# How a nanobody grips a charged strand edge on a Paenibacillus lipoprotein

Target, a lipoprotein from Paenibacillus (possibly one domain of it): MKKYGLMLGMLLILILSACSQKEELPPYADSLTGSSEVLIRQEEASRTITDEQELSAMIAILNQGKSIEVPEEAQGINPATAKEAVLMHFPKVDLVYIGDGHVLSGLDGTYYEVPQDIEDYLKVK

Starting binder, a nanobody: QVQLVESGGALVQPGGSLRLSCAASGFSLSDQYVRWYRQAPGKEREWVAGMYLGSGSTSYEDSVKGRFTISRDDARNTVYLQMNSLKPEDTAVYYCNVSDYFFYWGQGTQVTVSS

A model of the two together, with the target as the first chain:
């Protein structure tokens, strides 16, 4: 009984530590919460997403963002005006997708890596 | 040269009004998403209001709804924030930001609401 109680306590600590790491949202997450729409824009094409399920799925992917160094391809350019950039205009903040799971945040100018599944939501027609 | 200049901040009494200006040069505000943010001393910058100039659609933070209004003057390439019924908690430096240049932040314009 004593040995098993100690091992259970150590296991719970490890589980809590893992959950804590999942609770660290990127700084822009608060700005995405409660968004009723997003305007997706690439060059002159645009699409507005207003569907709650689609928005929630998209935001869940973006909230997995982890900060990274400035990608080599982005150094010395304005990524928001790049031809291939896809702008995500949320009510409170802009995020810019530059490919390969890389997102530039308009909140702090930091680059983040997100799952490439985000590309499923960034097609303009 | 691209510039974005905030102006119109002042010292006013509670209940007063101010109109802030966000003037752009070197690019057109057409089809931009223009947002106003504010930052009080020792606090994080917070979103206040936004306007998509492509459609004229606007949105506001809950605490300013009914008191603040975004408008635009396309001929002057300028967006305004009309602030009415000002309260001490509206005291902050106000910044405007545009979608294609969201990484640029100017000096802002100081609004102080005090007796």
């Amino acid at each position: 009984m004593k040995k098993y109680g100690l091992m259970l306590g150590m296991l719970l600590i490890l589980i809590l530590s893992a959950c804590s790491q999942k609770e660290e949202l990127p700084p822009y997450a608060d700005s995405l919460t409660g968004s009723s729409e997003v305007l997706i824009r690439q060059e002159e094409a645009s699409r507005t997403i207003t569907d709650e399920q689609e928005l929630s799925a998209m935001i869940a992917i973006l909230n997995q963002g982890k900060s990274i160094e400035v990608p080599e391809e982005a150094q010395g350019i304005n990524p928001a005006t790049a031809k291939e950039a896809v702008l995500m205009h949320f009510p409170k903040v802009d995020l810019v997708y530059i490919g390969d799971g890389h997102v530039l945040s308009g909140l702090d100018g930091t680059y983040y890596e997100v799952p490439q599944d985000i590309e499923d939501y960034l097609k303009v027609k | 040269q691209v510039q974005l200049v905030e102006s119109g901040g002042a010292l006013v009494q509670p209940g007063g009004s101010l109109r802030l200006s966000c003037a752009a040069s070197g690019f057109s505000l057409s089809d931009q998403y223009v947002r106003w943010y504010r930052q009080a001393p020792g606090k994080e910058r917070e979103w206040v209001a936004g306007m998509y100039l492509g459609s004229g659609s606007t949105s506001y933070e809950d605490s300013v709804k009914g008191r603040f209004t975004i408008s635009r003057d396309d001929a002057r390439n300028t967006v305004y924030l009309q602030m009415n019924s000002l309260k001490p908690e509206d005291t902050a430096v106000y910044y405007c930001n545009v979608s294609d240049y969201f990484f640029y932040w100017g000096q802002g314009t100081q609004v102080t609401v005090s007796s």

Both chains are numbered sequentially as shown, so the nanobody numbers follow no antibody scheme. Every structure and every outcome here is computed, not measured, and experiments could well disagree.

The site combines strands and a loop. Target residues L39 and R41 lie on one strand; H89, F90, V93 and D94 are strand residues too, with P91 and K92 in a loop between them. The surface offers charge of both signs, exposed backbone and some greasy patches.

The starting binder meets it with all three CDRs. In CDR1, R35 hydrogen-bonds to the backbone of target F90 and P91, lies against K92 and V93, and forms a salt bridge with D94. Its neighbour Y33 rests on H89, and the backbone of D31 hydrogen-bonds to R41. In CDR2, Y52 covers L39. In CDR3, D100 pairs with target R41, F102 reaches a broad patch from A80 to G106, and F103 touches N78. Framework residues Y37 and W47 both meet K92.

Each mutant below is built on the template, meaning the best design so far.

## 1. R35Y with F103H

Under the R35Y and F103H mutant, interaction with the target is predicted to be disfavoured, so the template stays as it is. R35 in CDR1 holds the salt bridge to target D94 and the backbone hydrogen bonds; F103 in CDR3 rests on N78. The model settles on no reliable position for either new side chain. A likely reason is that tyrosine has no positive charge to offer D94, though the two edits can't be separated.

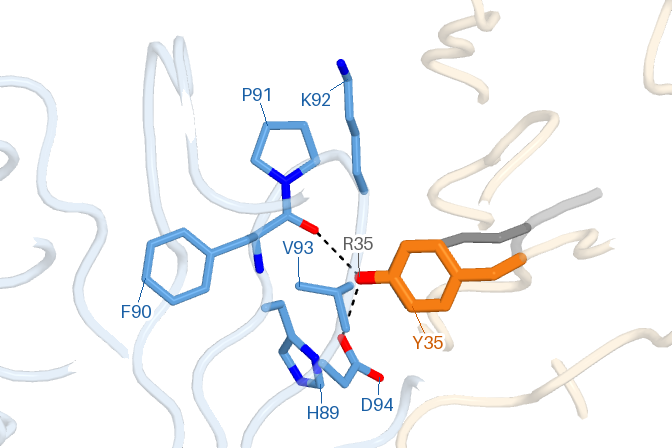
Close-up of R35Y, with the old side chain in gray, the new one in orange and target residues including F90, P91 and D94 in blue. Only one of the repeated predictions is pictured each time, with dashes for its possible hydrogen bonds; the discussion ignores those that don't recur across predictions.

## 2. R35M

In the R35M mutant, the binder's predicted hold on the target is weaker, and the template is kept. This edit stands alone: methionine is long and flexible like arginine, but uncharged. Its placement is uncertain in the model, so no new contact can be described. The loss fits the idea that length alone can't replace a charge facing D94.

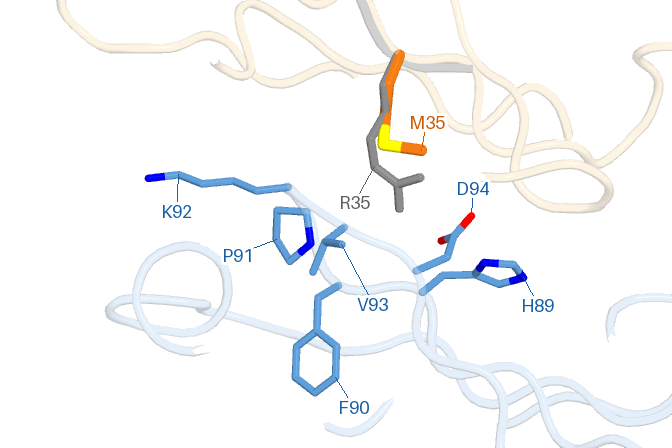
Close-up of R35M laid onto the earlier design's pose, near target residues K92, V93 and D94.

## 3. Y101F with F103Y

For the Y101F and F103Y mutant, the computed strength of binding persists, about level with the template, which doesn't change. Both residues are in CDR3. Position 101 only grazes target N78 with or without its hydroxyl. Y103 keeps the contact with N78 and adds a hydrogen bond to it. That extra bond brings no visible gain, perhaps because it sits at the margin of the interface.

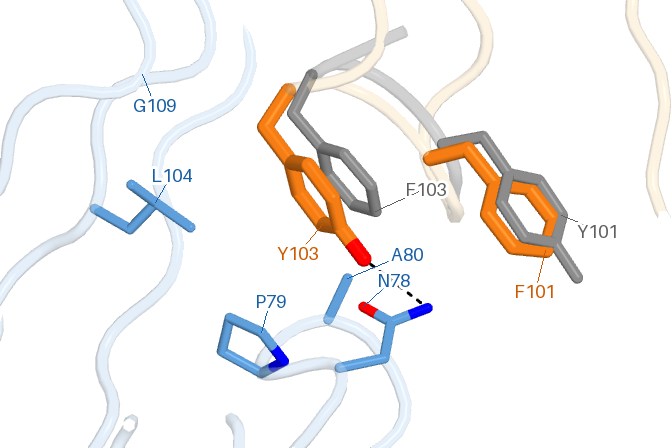
Close-up of Y101F and F103Y, near target residues N78, P79 and A80.

## 4. R35F with S99L

My guess, following the model, is that R35F and S99L together weaken binding; the template stands. R35 is again the residue that bonds to D94 and the F90–P91 backbone, while S99 in CDR3 makes only slight contact with R41, A80, H89 and D94. Neither replacement has a dependable modelled position. Both edits swap polar groups for greasy ones, which probably suits poorly a spot beside a target aspartate.

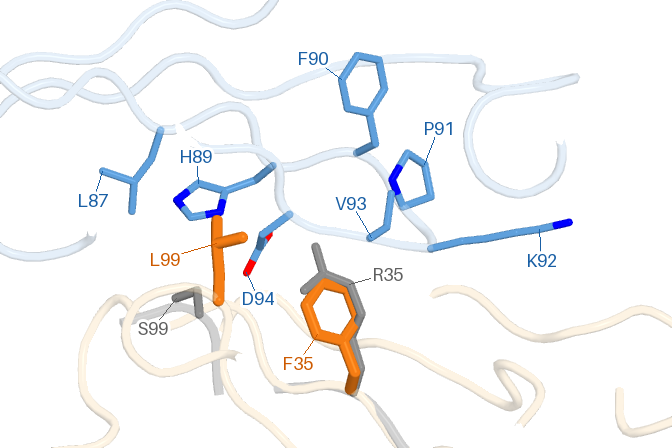
Close-up of R35F and S99L laid onto the earlier design's pose, near target residues H89, P91 and D94.

## 5. Y101F with F102L

Under the Y101F and F102L mutant, interaction with the target is predicted to be favoured, and this design becomes the template. F102 spreads over A80, D94, V96, L104, S105 and G106; L102 touches only D94 and G106. F101 has no lasting contact, and the unedited F103 moves from N78 to G106 and G109. The gain comes with fewer contacts, so the contacts don't explain it. Perhaps the smaller leucine fits with less strain, but the pair was tested together.

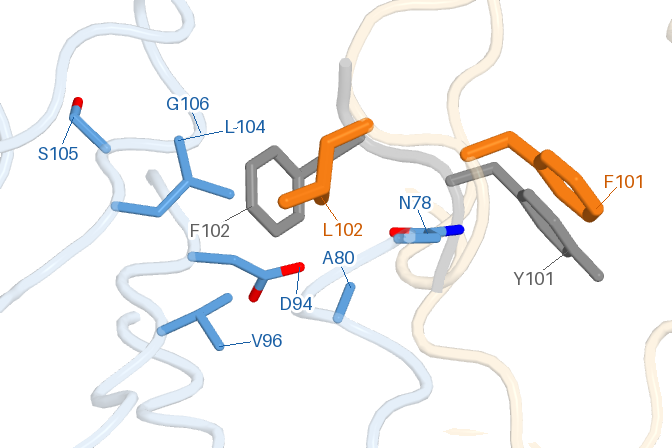
Close-up of Y101F and F102L, near target residues A80, D94, V96 and G106.

## 6. D31N with Y52N

In the D31N and Y52N mutant, the binder's predicted hold on the target is weaker, so the template, now with F101 and L102, is kept. N31 loses the backbone hydrogen bond to target R41 and merely grazes it. N52 gives up the contact with L39 for a hydrogen bond to E37. Y33 also gains contact with P91, and S99 with H89, yet these don't compensate. Losing a large aromatic surface over L39 may be part of the cost; neither edit is isolated.

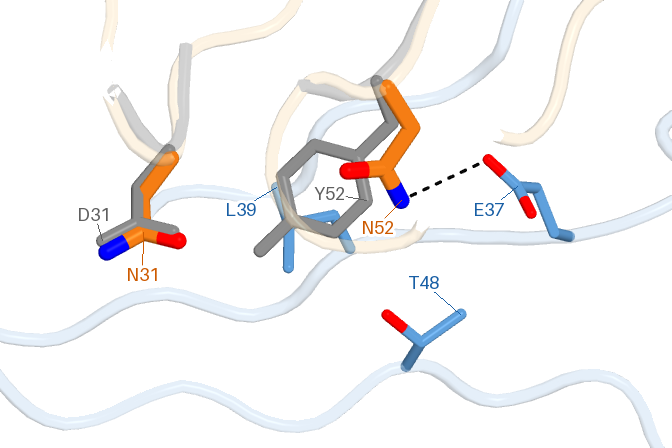
Close-up of D31N and Y52N with the old binder laid onto the new pose, near target residues E37, L39 and T48.

## 7. R35Y with S99V

For the R35Y and S99V mutant, the computed strength of binding shrinks sharply, and the template holds. In the template, R35 still makes its salt bridge to D94 and its bonds to the F90–P91 backbone, and S99 still has only light contacts. The model places neither Y35 nor V99 with confidence. Loss of the positive charge is again the simplest explanation, with valine's share unknown.

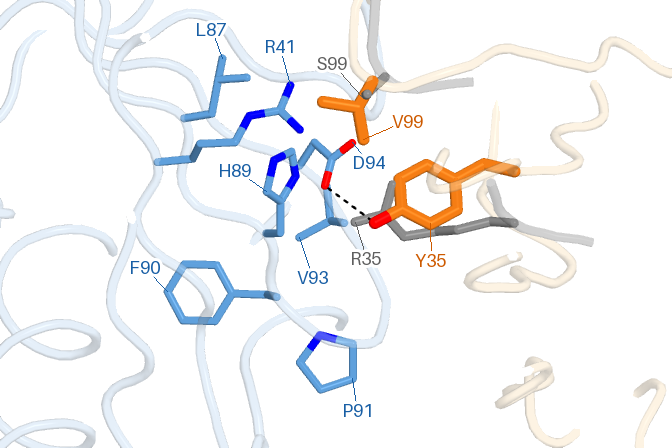
Close-up of R35Y and S99V, near target residues R41, H89, P91 and D94.

## 8. Y52M

My guess, from the prediction, is that Y52M weakens binding, and the template remains. Here the CDR2 position changes by itself. Y52 lies on target L39; M52 is also hydrophobic but has no ring, and its position is unresolved. Greasiness alone therefore seems insufficient, and the flat, broad tyrosine may simply cover L39 better.

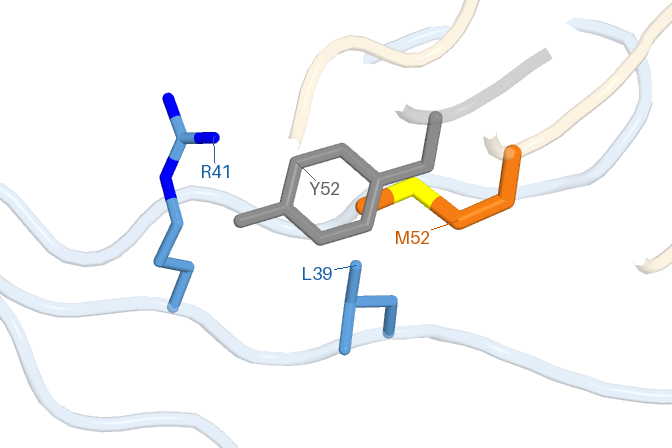
Close-up of Y52M, near target residues L39 and R41.

## 9. Y52F with L102V

Under the Y52F and L102V mutant, interaction with the target is predicted to be strongly disfavoured; the template is retained. F52 keeps the ring over L39 but drops the hydroxyl, and V102 is a shorter version of the leucine that touches D94 and G106. Neither has a confident position. The shorter valine may reach less well, but the missing hydroxyl could matter as much, and the pair doesn't tell them apart.

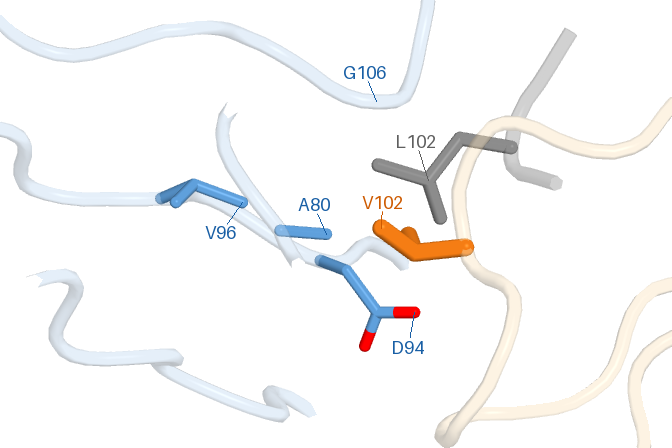
Close-up of L102V, near target residues A80, D94, V96 and G106.

## 10. R35I

In the R35I mutant, the binder's predicted hold on the target is far weaker, and the template doesn't move. As a lone edit, it shows the effect of position 35 cleanly. Isoleucine can make neither the salt bridge to D94 nor side-chain hydrogen bonds to the F90 and P91 backbone, and the model can't place it reliably. An uncharged, branched side chain probably leaves D94 without a partner.

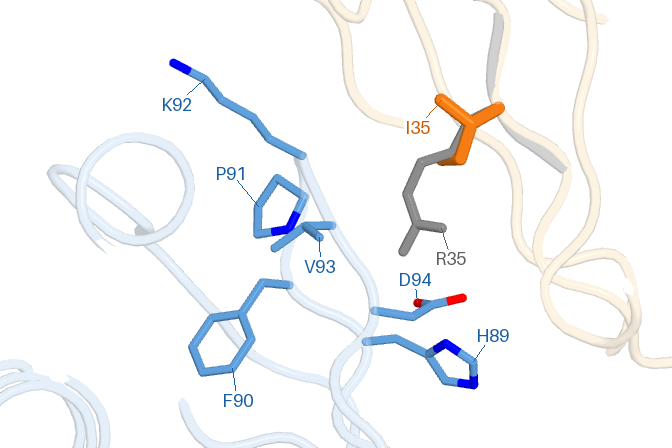
Close-up of R35I laid onto the earlier design's pose, near target residues F90, P91 and D94.

## 11. R35Q with S99W

For the R35Q and S99W mutant, the computed strength of binding shrinks by a large margin, and the template is unchanged. Glutamine can still hydrogen-bond, but it carries no charge for D94. W99 puts a bulky ring where a small serine makes slight contacts. Both new positions are uncertain. Lost charge at 35 and excess bulk at 99 are each plausible causes, and they can't be told apart.

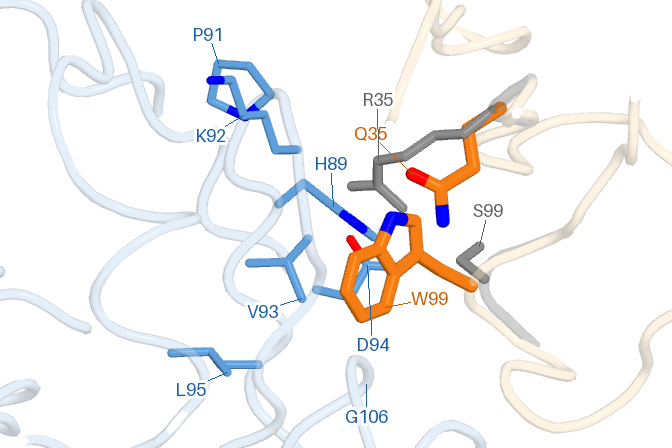
Close-up of R35Q and S99W laid onto the earlier design's pose, near target residues H89, K92, D94 and G106.

## 12. Y33L

My guess, with the model's strong support, is that Y33L strengthens binding by a wide margin; it joins the template. L33 still rests on target H89, as Y33 does, but the whole binder shifts. Y52 now hydrogen-bonds to the backbone of E37 and H89 and lies against E37. In exchange, R35 loses its contact with V93, Y37 its hydrogen bond to the K92 backbone, and F103 its contact with G106. The smaller leucine probably lets the binder settle where Y52 can do more.

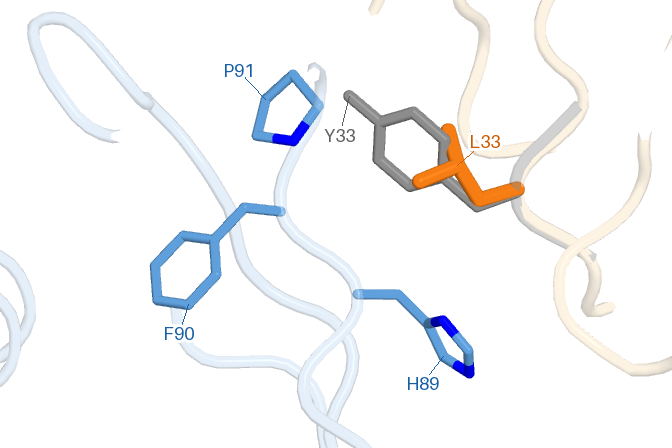
Close-up of Y33L with the old binder laid onto the new pose, near target residues H89, F90 and P91.

## 13. L102P

Under the L102P mutant, interaction with the target is predicted to be strongly disfavoured, so the template, now including L33, stays. L102 touches H89 and D94; P102 keeps only D94. The backbone of S99 gains a hydrogen bond to H89, which doesn't rescue the design. Proline's rigidity may force CDR3 into a less suitable shape.

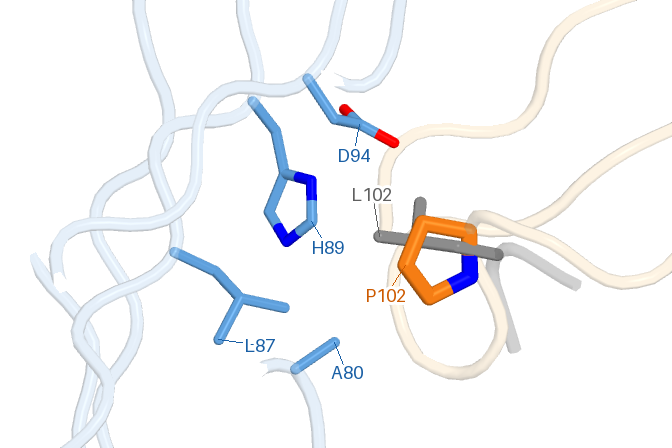
Close-up of L102P, near target residues A80, L87, H89 and D94.

## 14. R35N with D100W

In the R35N and D100W mutant, the binder's predicted hold on the target is far weaker, and the template is kept. Two charged contacts are at stake: R35 with target D94, and D100 with target R41. Asparagine and tryptophan are both uncharged, and neither is placed with confidence. Losing both salt bridges is a sufficient explanation, though how the cost divides is unknown.

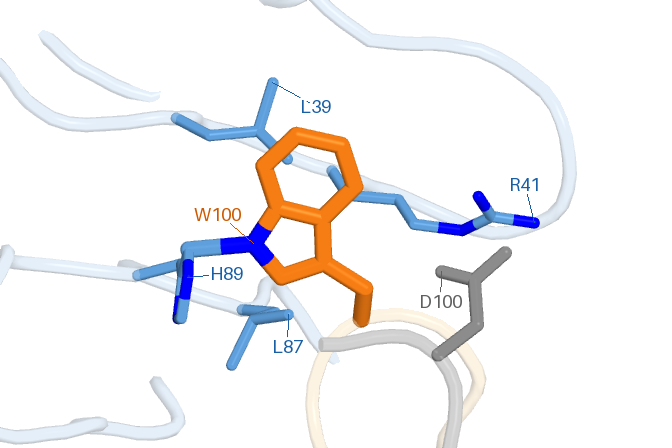
Close-up of D100W, near target residues L39, R41, L87 and H89.

## 15. F103G

For the F103G mutant, the computed strength of binding grows, and glycine enters the template. F103 touches target N78 and A80; G103, with no side chain, makes no steady contact. The contacts alone would suggest a loss, so they don't explain the gain. Possibly the contacts of this ring were never worth much, in keeping with the level result when tyrosine stood here.

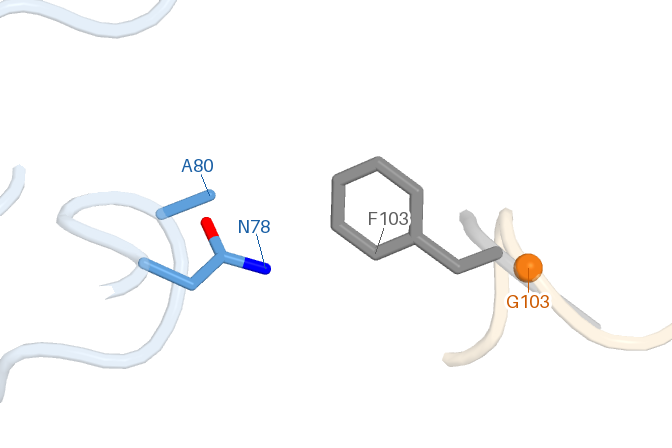
Close-up of F103G, near target residues N78 and A80.

## 16. S55K

My guess, following a large predicted drop, is that S55K weakens binding, and the template remains. S55 in CDR2 hydrogen-bonds to target E37. K55, despite its positive charge, lies against T48 instead, and the binder shifts. R35 regains V93, through contact and a hydrogen bond to its backbone, but Y52 loses its hydrogen bond to the E37 backbone. Lysine is probably too long for a place that suits a small side chain.

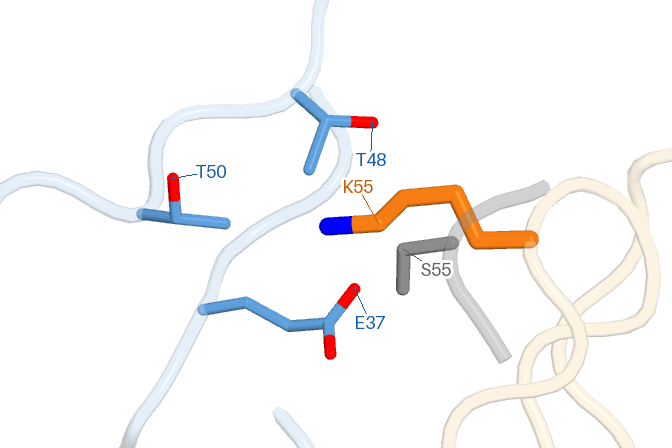
Close-up of S55K, near target residues E37, T48 and T50.

## 17. G54P

Under the G54P mutant, interaction with the target is predicted to be strongly disfavoured, and the template stays. G54 in CDR2 has no steady contact with the target, and P54 has no reliable position, so contacts offer no explanation. An indirect effect is plausible: rigid proline may disturb the loop that presents Y52 and S55.

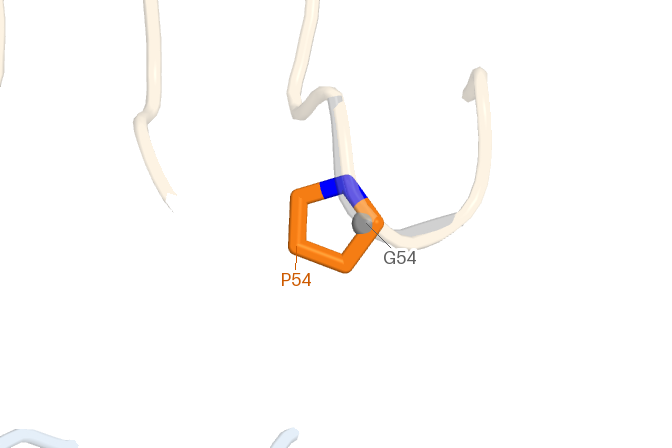
Close-up of G54P laid onto the earlier design's pose, with no target residue close enough to be drawn.

## The best design

The overall best is the template that F103G completes. It differs from the start by Y33L, Y101F, F102L and F103G, and is predicted to bind far better.

Final binder: QVQLVESGGALVQPGGSLRLSCAASGFSLSDQLVRWYRQAPGKEREWVAGMYLGSGSTSYEDSVKGRFTISRDDARNTVYLQMNSLKPEDTAVYYCNVSDFLGYWGQGTQVTVSS

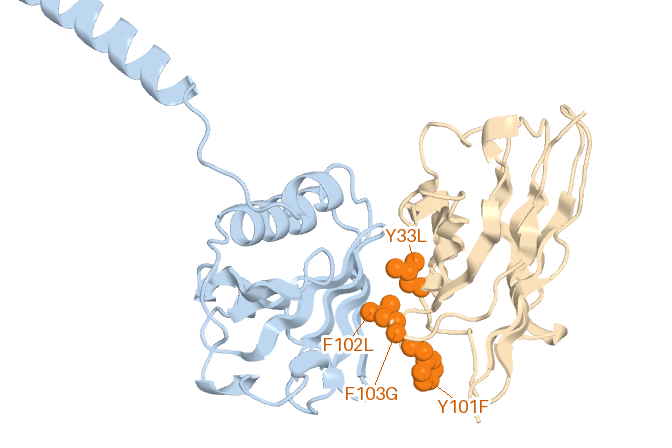
The whole final complex, with the target in pale blue, the binder in pale orange and the side chains that differ from the start as orange spheres.

## What this target wants from a binder

The predictions favor a positive charge at position 35, facing target D94 and the F90–P91 backbone. Every replacement tried there does worse, and methionine and isoleucine do so alone; lysine is untested. At 100, an acidic residue suits target R41, although its only replacement came alongside a change at 35.

Position 52 favors tyrosine, which in the final model covers L39 and hydrogen-bonds to the backbone of E37 and H89. Methionine alone is worse; asparagine and phenylalanine also fare badly, but in company. Beside it, small polar S55 and S57 both hydrogen-bond to E37. Lysine at 55 is best avoided, as is proline at 54.

At 33, leucine is strongly preferred to tyrosine against H89. At 102, leucine looks suitable, though its gain came together with Y101F; proline is clearly disfavoured, and valine is doubtful. At 103, glycine is preferred to phenylalanine. Position 99 remains open, because each of its edits came with a loss at 35.

The broader lesson is that more contact isn't always better. The predictions favor keeping the paired charges and the well-placed tyrosine, and trimming bulk at 33 and 103.